The target was a bacterial cupin.

Target sequence: MLCCLCVLLRAFTSHAQGLPDNKFGDIYSENIKWSPFPAFPPEARLAILVGEPQKNGPYVIRVRVPAGVILRPHIHPENRIYTVISGVFYIGIGEKFDASKLTAYPPGSVVVLPGNTPHFHWAKSGSYETQVTANGPLGISYVNPEDDPRNKNKQPENVH

Starting binder: GVTEEDLKDIREMNIKELIHTINQVLDMIKESTDPEEKANLKAIAAAKIQVLKEKIAEARAQQ

Co-folded model of the target and the binder:
Amino acid sequence: MLCCLCVLLRAFTSHAQGLPDNKFGDIYSENIKWSPFPAFPPEARLAILVGEPQKNGPYVIRVRVPAGVILRPHIHPENRIYTVISGVFYIGIGEKFDASKLTAYPPGSVVVLPGNTPHFHWAKSGSYETQVTANGPLGISYVNPEDDPRNKNKQPENVH
Amino acid sequence: GVTEEDLKDIREMNIKELIHTINQVLDMIKESTDPEEKANLKAIAAAKIQVLKEKIAEARAQQ
């Protein structure tokens, strides 16, 4: 009985945080743990590398967006610094998706996105991967609430 | 076009994820007015559809 409880507690805590921001540590790229993120399209992946994004304090996440996937206009309250790791990051500023407003950022690029700035991005030339550095709490709200995957009540198996 | 990195991502998706992203890409093809963008999106959709067919065939073979 006690052993089962201890196992469950470890499993829950292992999904919520990355490396502490105040101790030496490392993560090699092949050991990055990717998972879906409820606020993103279901095929996108997020990994927590440093900190606890839901809490006050520094965080570092990695985001991987497969070819063709769109993140529709949304807002973060915190300032974010994007570093493009691979692929081309197409990002636009505005409250409506408009492909003509996208700017292309190849690997190595850095983009500073001030908090409360509506923006959208699209993996239009293939998958891309970005690293985001910010001070939590991580927040996300969609300009159009109907675009928020968290507000959709349909079952994953119901596809018509 | 579609790279090996793209194919790796596509192959990691389950059937339900593939159907969702295929439908989104098809909608973007209909809305696109740029021929080069449209051609690239069609290549992405074709790759996803091929992987979907393979996953359906694999699921049927295991019954």

All structures and effects described here were computed, and none has been confirmed by experiment.

The first trial made M13->L in a loop of the binder, where methionine lay against the target's E43 and P66. The variant's predicted engagement with the target stayed about level. Leucine kept the E43 contact but not P66, and the binder's E5 stopped packing against target R64. Those contacts apparently counted for little here, and the parent sequence was retained.

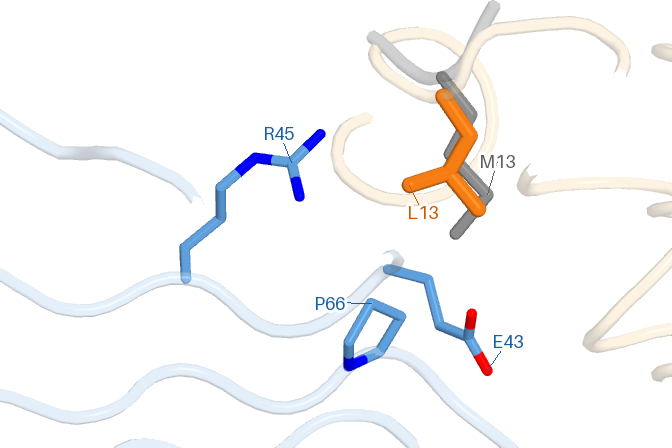
M13->L near target E43, R45 and P66, with the old side chain in gray, the new one in orange and target residues in blue. Here and below, any dashes link polar atoms that lie close in one sampled model; only those that persist from model to model count as bonds in the text.

Trial 2 combined K16->A and H20->K in helix 2. K16 had no lasting contact with the target, while H20 rested on its P42 and hydrogen bonded to its E43. The pair was predicted to be very detrimental to binding and was dropped. The binder could no longer be placed with confidence. Losing the histidine's contacts seemed the likelier cause, though neither mutation was tested alone.

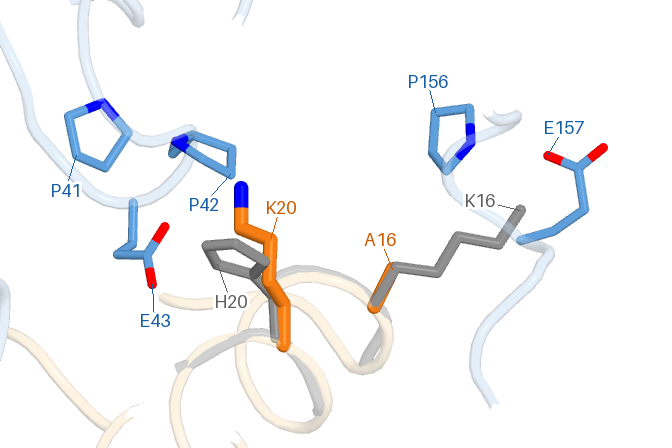
K16->A and H20->K overlaid on the parent pose, near target P41, P42 and E43.

Trial 3 made I44->S and K48->R in helix 3. Both original residues met target A67, the isoleucine by packing and the lysine by a hydrogen bond to its backbone. Modelled binding was much weaker, and neither was kept. No reliable pose emerged. A small polar serine may have left A67 uncovered, but the arginine could also have contributed.

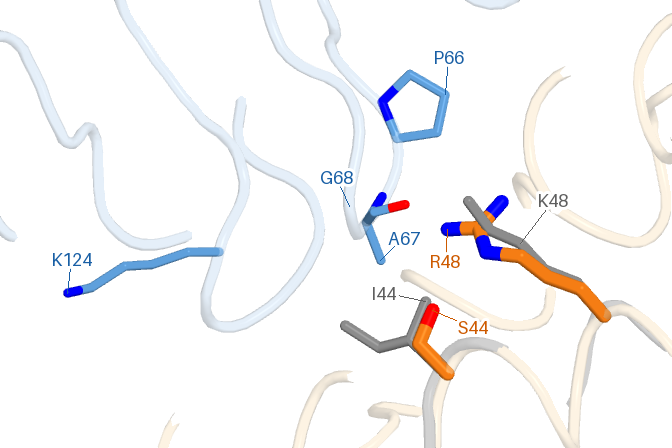
I44->S and K48->R overlaid on the parent pose, near target A67, G68 and K124.

Trial 4 concerned I19->V, at a helix 2 position with no persistent target contact. Predicted binding held roughly steady, and the parent sequence stood. Valine made no regular contact either, so trimming one carbon probably went unnoticed at the interface.

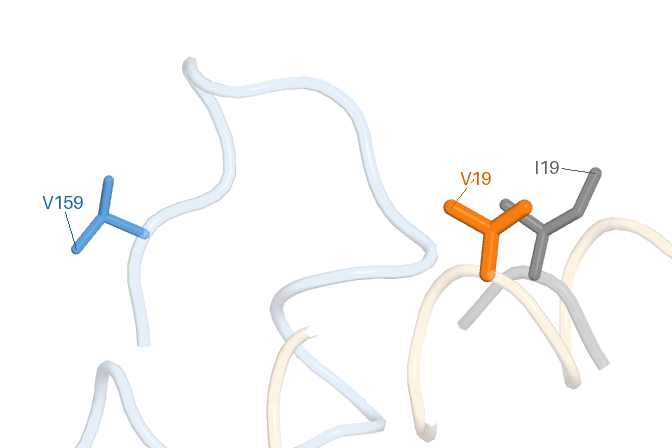
I19->V shown with target V159.

In trial 5, E5->Q neutralized a helix 1 glutamate that packed against target R64 and formed a salt bridge with it. Computed engagement was little changed, so E5 stayed. Glutamine only grazed the target's R64 and S127, which suggested that this ion pair was dispensable.

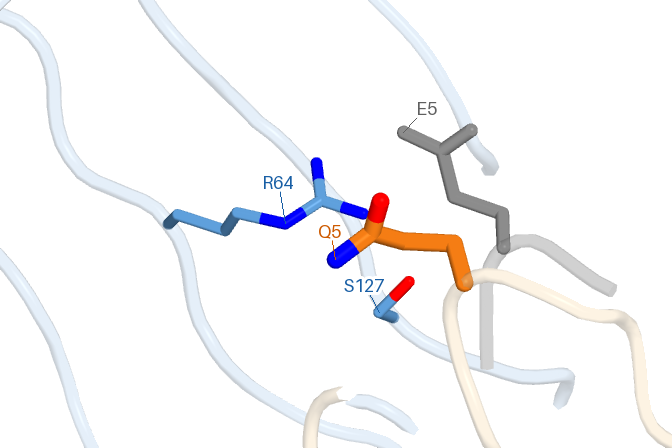
E5->Q beside target R64 and S127.

Trial 6 made D9->F, one turn further along helix 1. The aspartate packed against the target's R64 and P66, paired with the charge of R64 and hydrogen bonded to S127. The mutation was predicted to benefit binding and entered the parent sequence. Phenylalanine lay against all three residues, while the binder's E5 lost its packing and salt bridge with R64. An aromatic ring can cover both an arginine side chain and a proline, and that burial plausibly outweighed the polar contacts given up.

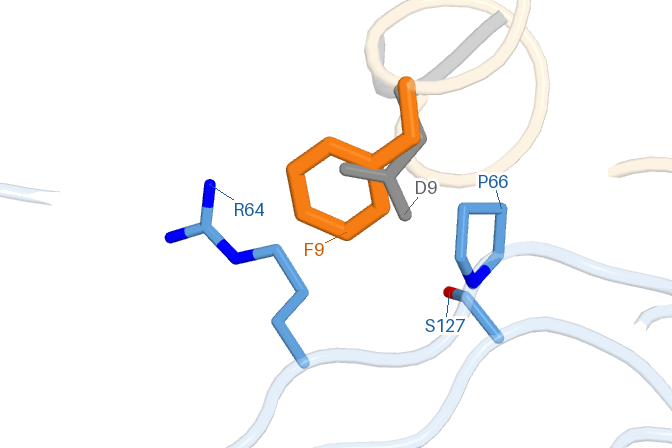
D9->F beside target R64, P66 and S127.

Trial 7, E17->D, shortened a helix 2 glutamate that touched the target's P42 and E43 and formed a salt bridge with its R45. Binding was predicted to be far weaker, and glutamate was retained. There was no trustworthy pose to inspect. Since the charge was conserved, the cause may have been aspartate's shorter reach or its poorer fit in a helix.

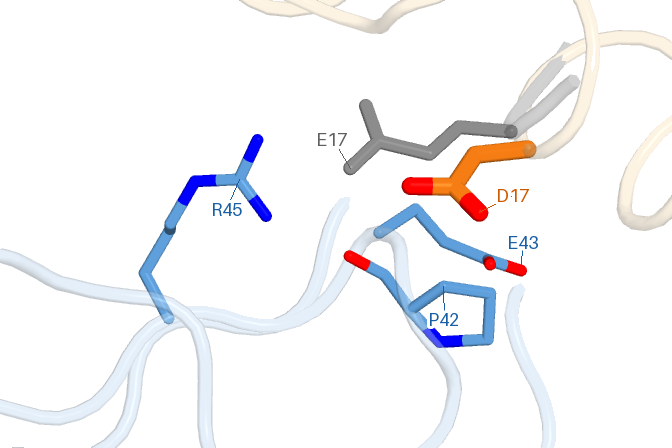
E17->D overlaid on the parent pose, near target P42, E43 and R45.

Trial 8 examined E37->G in helix 3, where glutamate leaned on target W122 and made a salt bridge with target K124. Computed binding worsened sharply, and the mutation was discarded. The model found no convincing placement. Glycine would remove both interactions and could also loosen the helix, and either might have explained the loss.

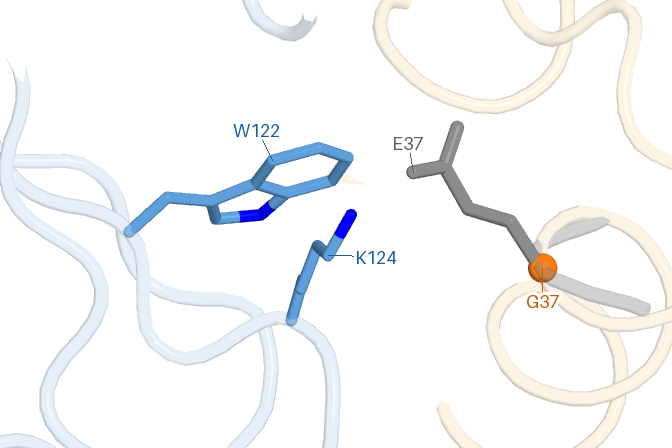
E37->G overlaid on the parent pose, near target W122 and K124.

In trial 9, I44->V took one carbon from the helix 3 side chain covering target A67. Predicted engagement faded, so isoleucine stayed. Valine still reached A67, and the binder's E37 gained packing against target K124, but its N40 lost a hydrogen bond to the K124 backbone. The smaller side chain perhaps let the helix settle less favorably.

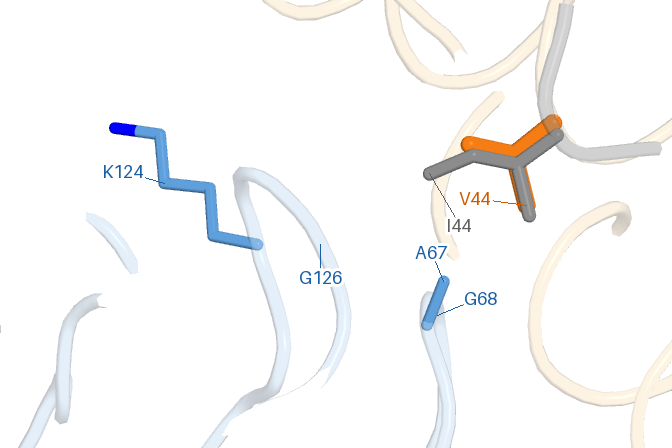
I44->V among target A67, G68, K124 and G126.

Trial 10 paired F9->V in helix 1 with L41->K in helix 3. F9 covered the target's R64, P66 and S127, and L41 sat against its W122. Together they were predicted to be highly damaging to binding, and both were rejected. No dependable complex was obtained. Shrinking the ring and putting a charge in a hydrophobic contact were both plausible causes that could not be separated.

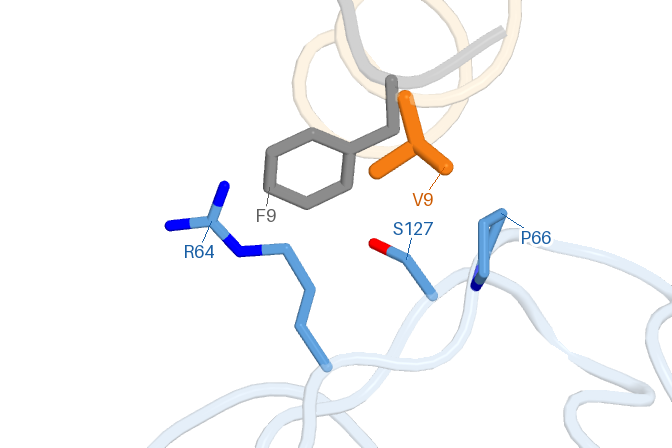
F9->V overlaid on the parent pose, near target R64, P66 and S127.

Trial 11 introduced E5->Y in helix 1 and V25->Q in helix 2. E5 by then only brushed the target's S86 and S127, whereas V25 packed against its G68. Modelled binding was much weaker, leaving the parent sequence unchanged. The binder's position became uncertain. A glycine allows close approach to the backbone, which may suit compact valine better than a longer polar glutamine, although the tyrosine could not be cleared of blame.

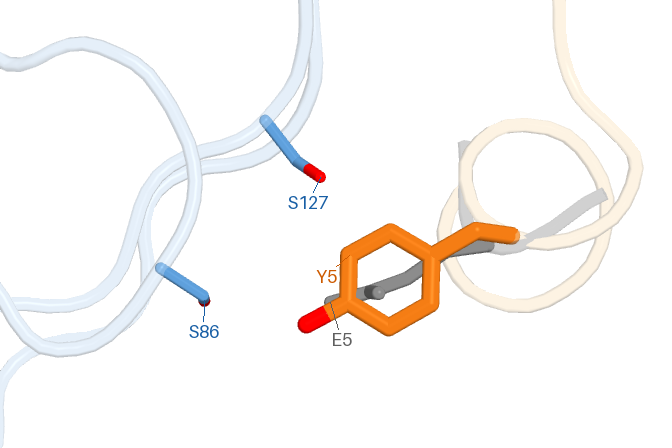
E5->Y overlaid on the parent pose, near target S86 and S127.

Trial 12 brought back M13->L, now with A57->E in helix 3. The loop methionine touched target E43 and P66, and A57 had no stable target contact. Predicted binding improved, and both mutations were carried forward. Leucine packed against E43, and E57 found no steady partner. In the binder's helix 2, H20 gained packing and T21 a backbone hydrogen bond with target E43, while E17 ceased to pack on it. That adjustment may have helped, but M13->L alone had been about neutral in an earlier parent, so neither mutation could take the credit.

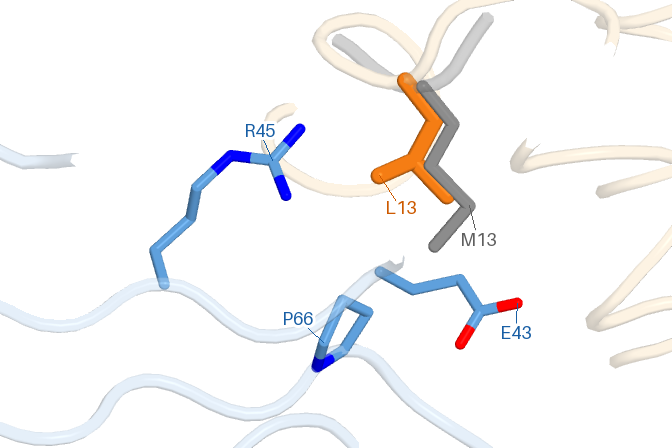
M13->L beside target E43, R45 and P66.

Trial 13 made E17->F and H20->R in helix 2. Both original residues touched target P42; E17 also paired with target R45, and H20 packed against and hydrogen bonded to target E43. Engagement was predicted to fall steeply, and the pair was set aside. With no credible pose, one could only infer that two bulkier side chains, one of them replacing an acid, suited this polar patch poorly.

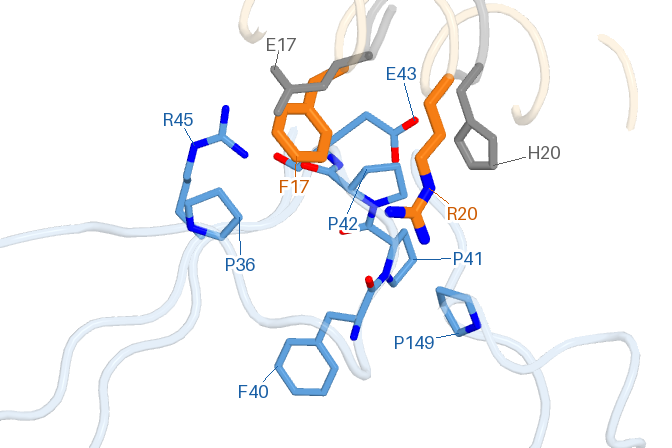
E17->F and H20->R overlaid on the parent pose, near target P42, E43 and R45.

Trial 14 applied I44->K to the helix 3 contact with target A67. It was predicted to be severely detrimental to binding and was not adopted. The complex could not be modelled reliably. Burying a charge against alanine would be costly, and the serine and valine variants were also consistent with a need for a full-sized hydrophobic residue here.

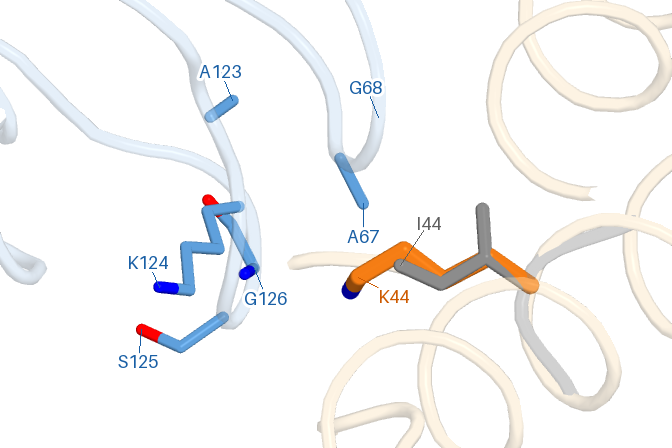
I44->K overlaid on the parent pose, near target A67, G68 and K124.

In trial 15, F9->E returned an acid to the helix 1 site where the ring then lay on target R64 and S127. Computed binding was far weaker, and F9 remained. Glutamate packed against R64 and hydrogen bonded to S127, but formed no salt bridge. As with the original aspartate, a complementary charge seemed to be worth less than a broad nonpolar face.

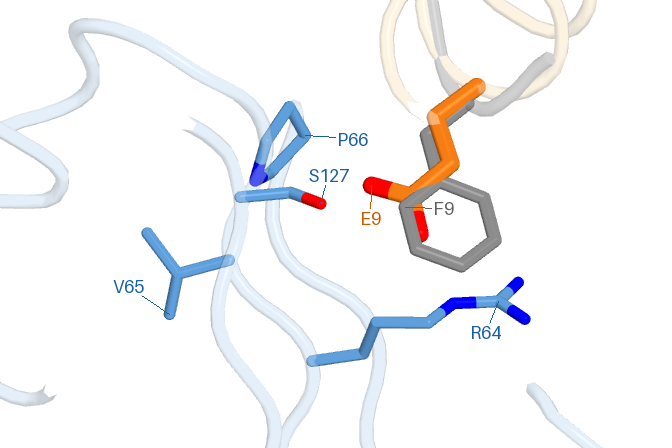
F9->E beside target R64, P66 and S127.

Trial 16 joined D6->S in helix 1 to E17->D in helix 2. D6 touched target A67 and hydrogen bonded to both backbone and side chain of target S127, while E17 met the target's P42 and R45. Predicted binding deteriorated greatly, and neither mutation was kept. No well-defined pose resulted. Because E17->D had done as much alone, the trial said little about serine at position 6.

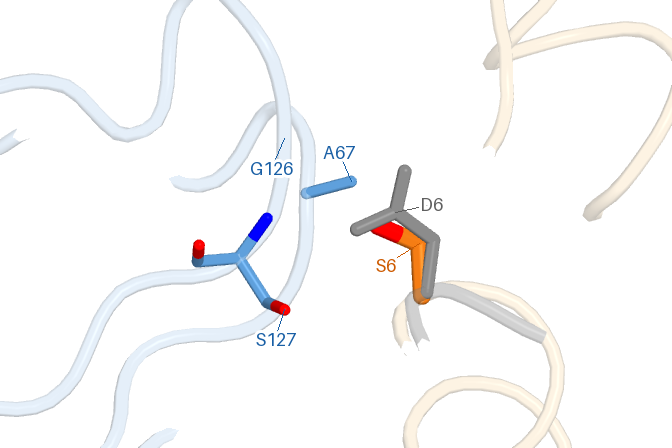
D6->S overlaid on the parent pose, near target A67, G126 and S127.

Trial 17, K48->L, replaced the helix 3 lysine that hydrogen bonded to the backbone of target A67. Modelled engagement intensified, and the variant became the parent sequence. Leucine itself only skimmed A67. In helix 2, the binder's E17 regained packing on target E43, T21 exchanged packing for a hydrogen bond to that residue, and H20 came off target P42. Avoiding a partly buried charge may have helped, but the contacts gave no clear explanation.

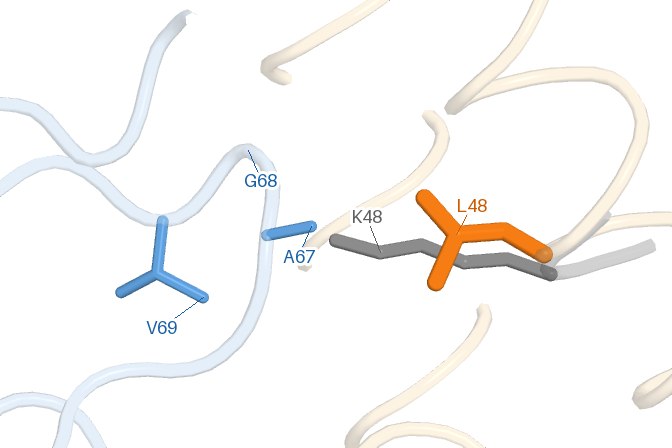
K48->L beside target A67, G68 and V69.

Trial 18 tested E17->S, removing the helix 2 side chain that lay on the target's P42 and E43 and paired with its R45. Predicted binding worsened, so E17 stayed. Serine kept only the E43 contact, and the binder's D6 lost packing against target G126. Glutamate's reach and charge probably both mattered. Still, serine preserved a pose where aspartate in earlier parents had not, so a missing salt bridge could not fully explain the aspartate result.

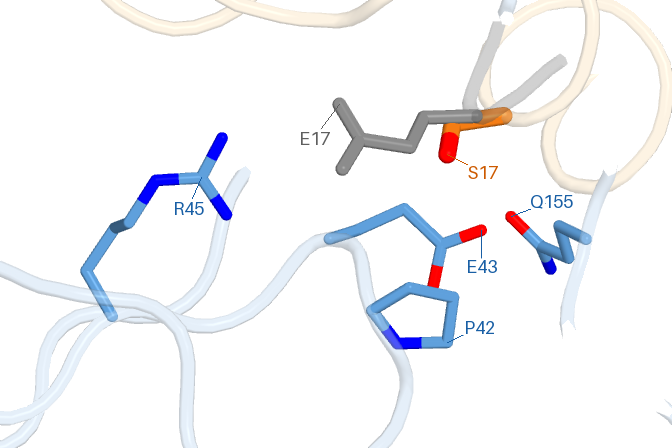
E17->S beside target P42, E43 and R45.

Trial 19 combined E5->W in helix 1 with N40->L in helix 3. E5 hydrogen bonded to target S86, close to the like charge of target E129, and N40 made only glancing contact with target K124. The pair was predicted to be very harmful to binding and was dropped. Tryptophan spread over the target's S127, Y128 and E129, leucine met its S125, and the binder's D6 gained packing on S127. Covering largely polar surface with nonpolar groups may have cost more than it returned, though neither mutation was isolated.

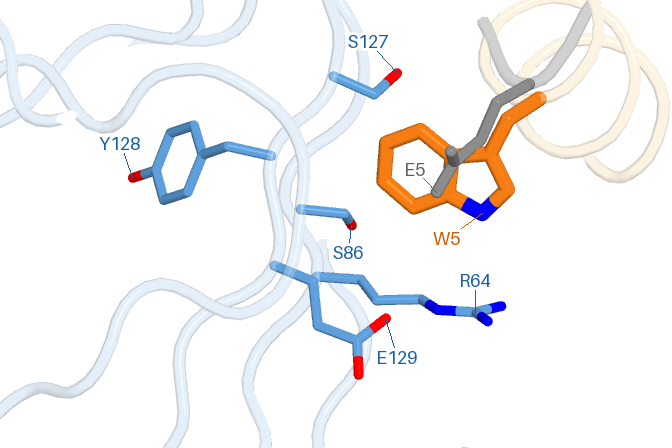
E5->W among target S86, S127, Y128 and E129.

The best design was that of trial 17, carrying D9->F, M13->L, K48->L and A57->E. It had a confidently modelled interface and was predicted to bind far better than the starting binder.

Final sequence: GVTEEDLKFIRELNIKELIHTINQVLDMIKESTDPEEKANLKAIAAALIQVLKEKIEEARAQQ

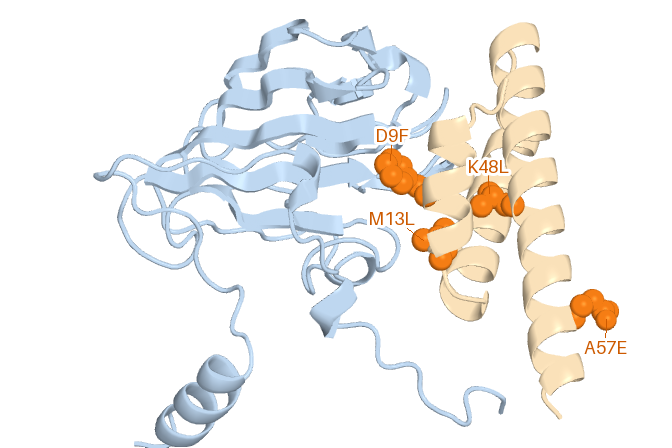
The whole final complex, with the target in pale blue, the binder in pale orange and side chains that differ from the start as orange spheres.

For this cupin, the predictions favored an aromatic ring over an acid at binder position 9, against target R64 and S127. They favored glutamate at 17, reaching target R45, glutamate at 37, beside target W122 and K124, and isoleucine at 44, over target A67. Nearby, at 48, leucine was preferred to lysine despite the lost hydrogen bond. Support for the binder's H20 on target E43, V25 on G68 and L41 on W122 was less direct, since each was changed only in a pair. The binder's D6, T21, Q24 and M28 also lined the interface but were never tested individually, while positions 5, 13 and 19 tolerated conservative changes. The predictions argued against shortening the side chains at 17, 37 or 44, putting a charge at 9 or 44, and assuming that extra packing on the target's polar surface would help.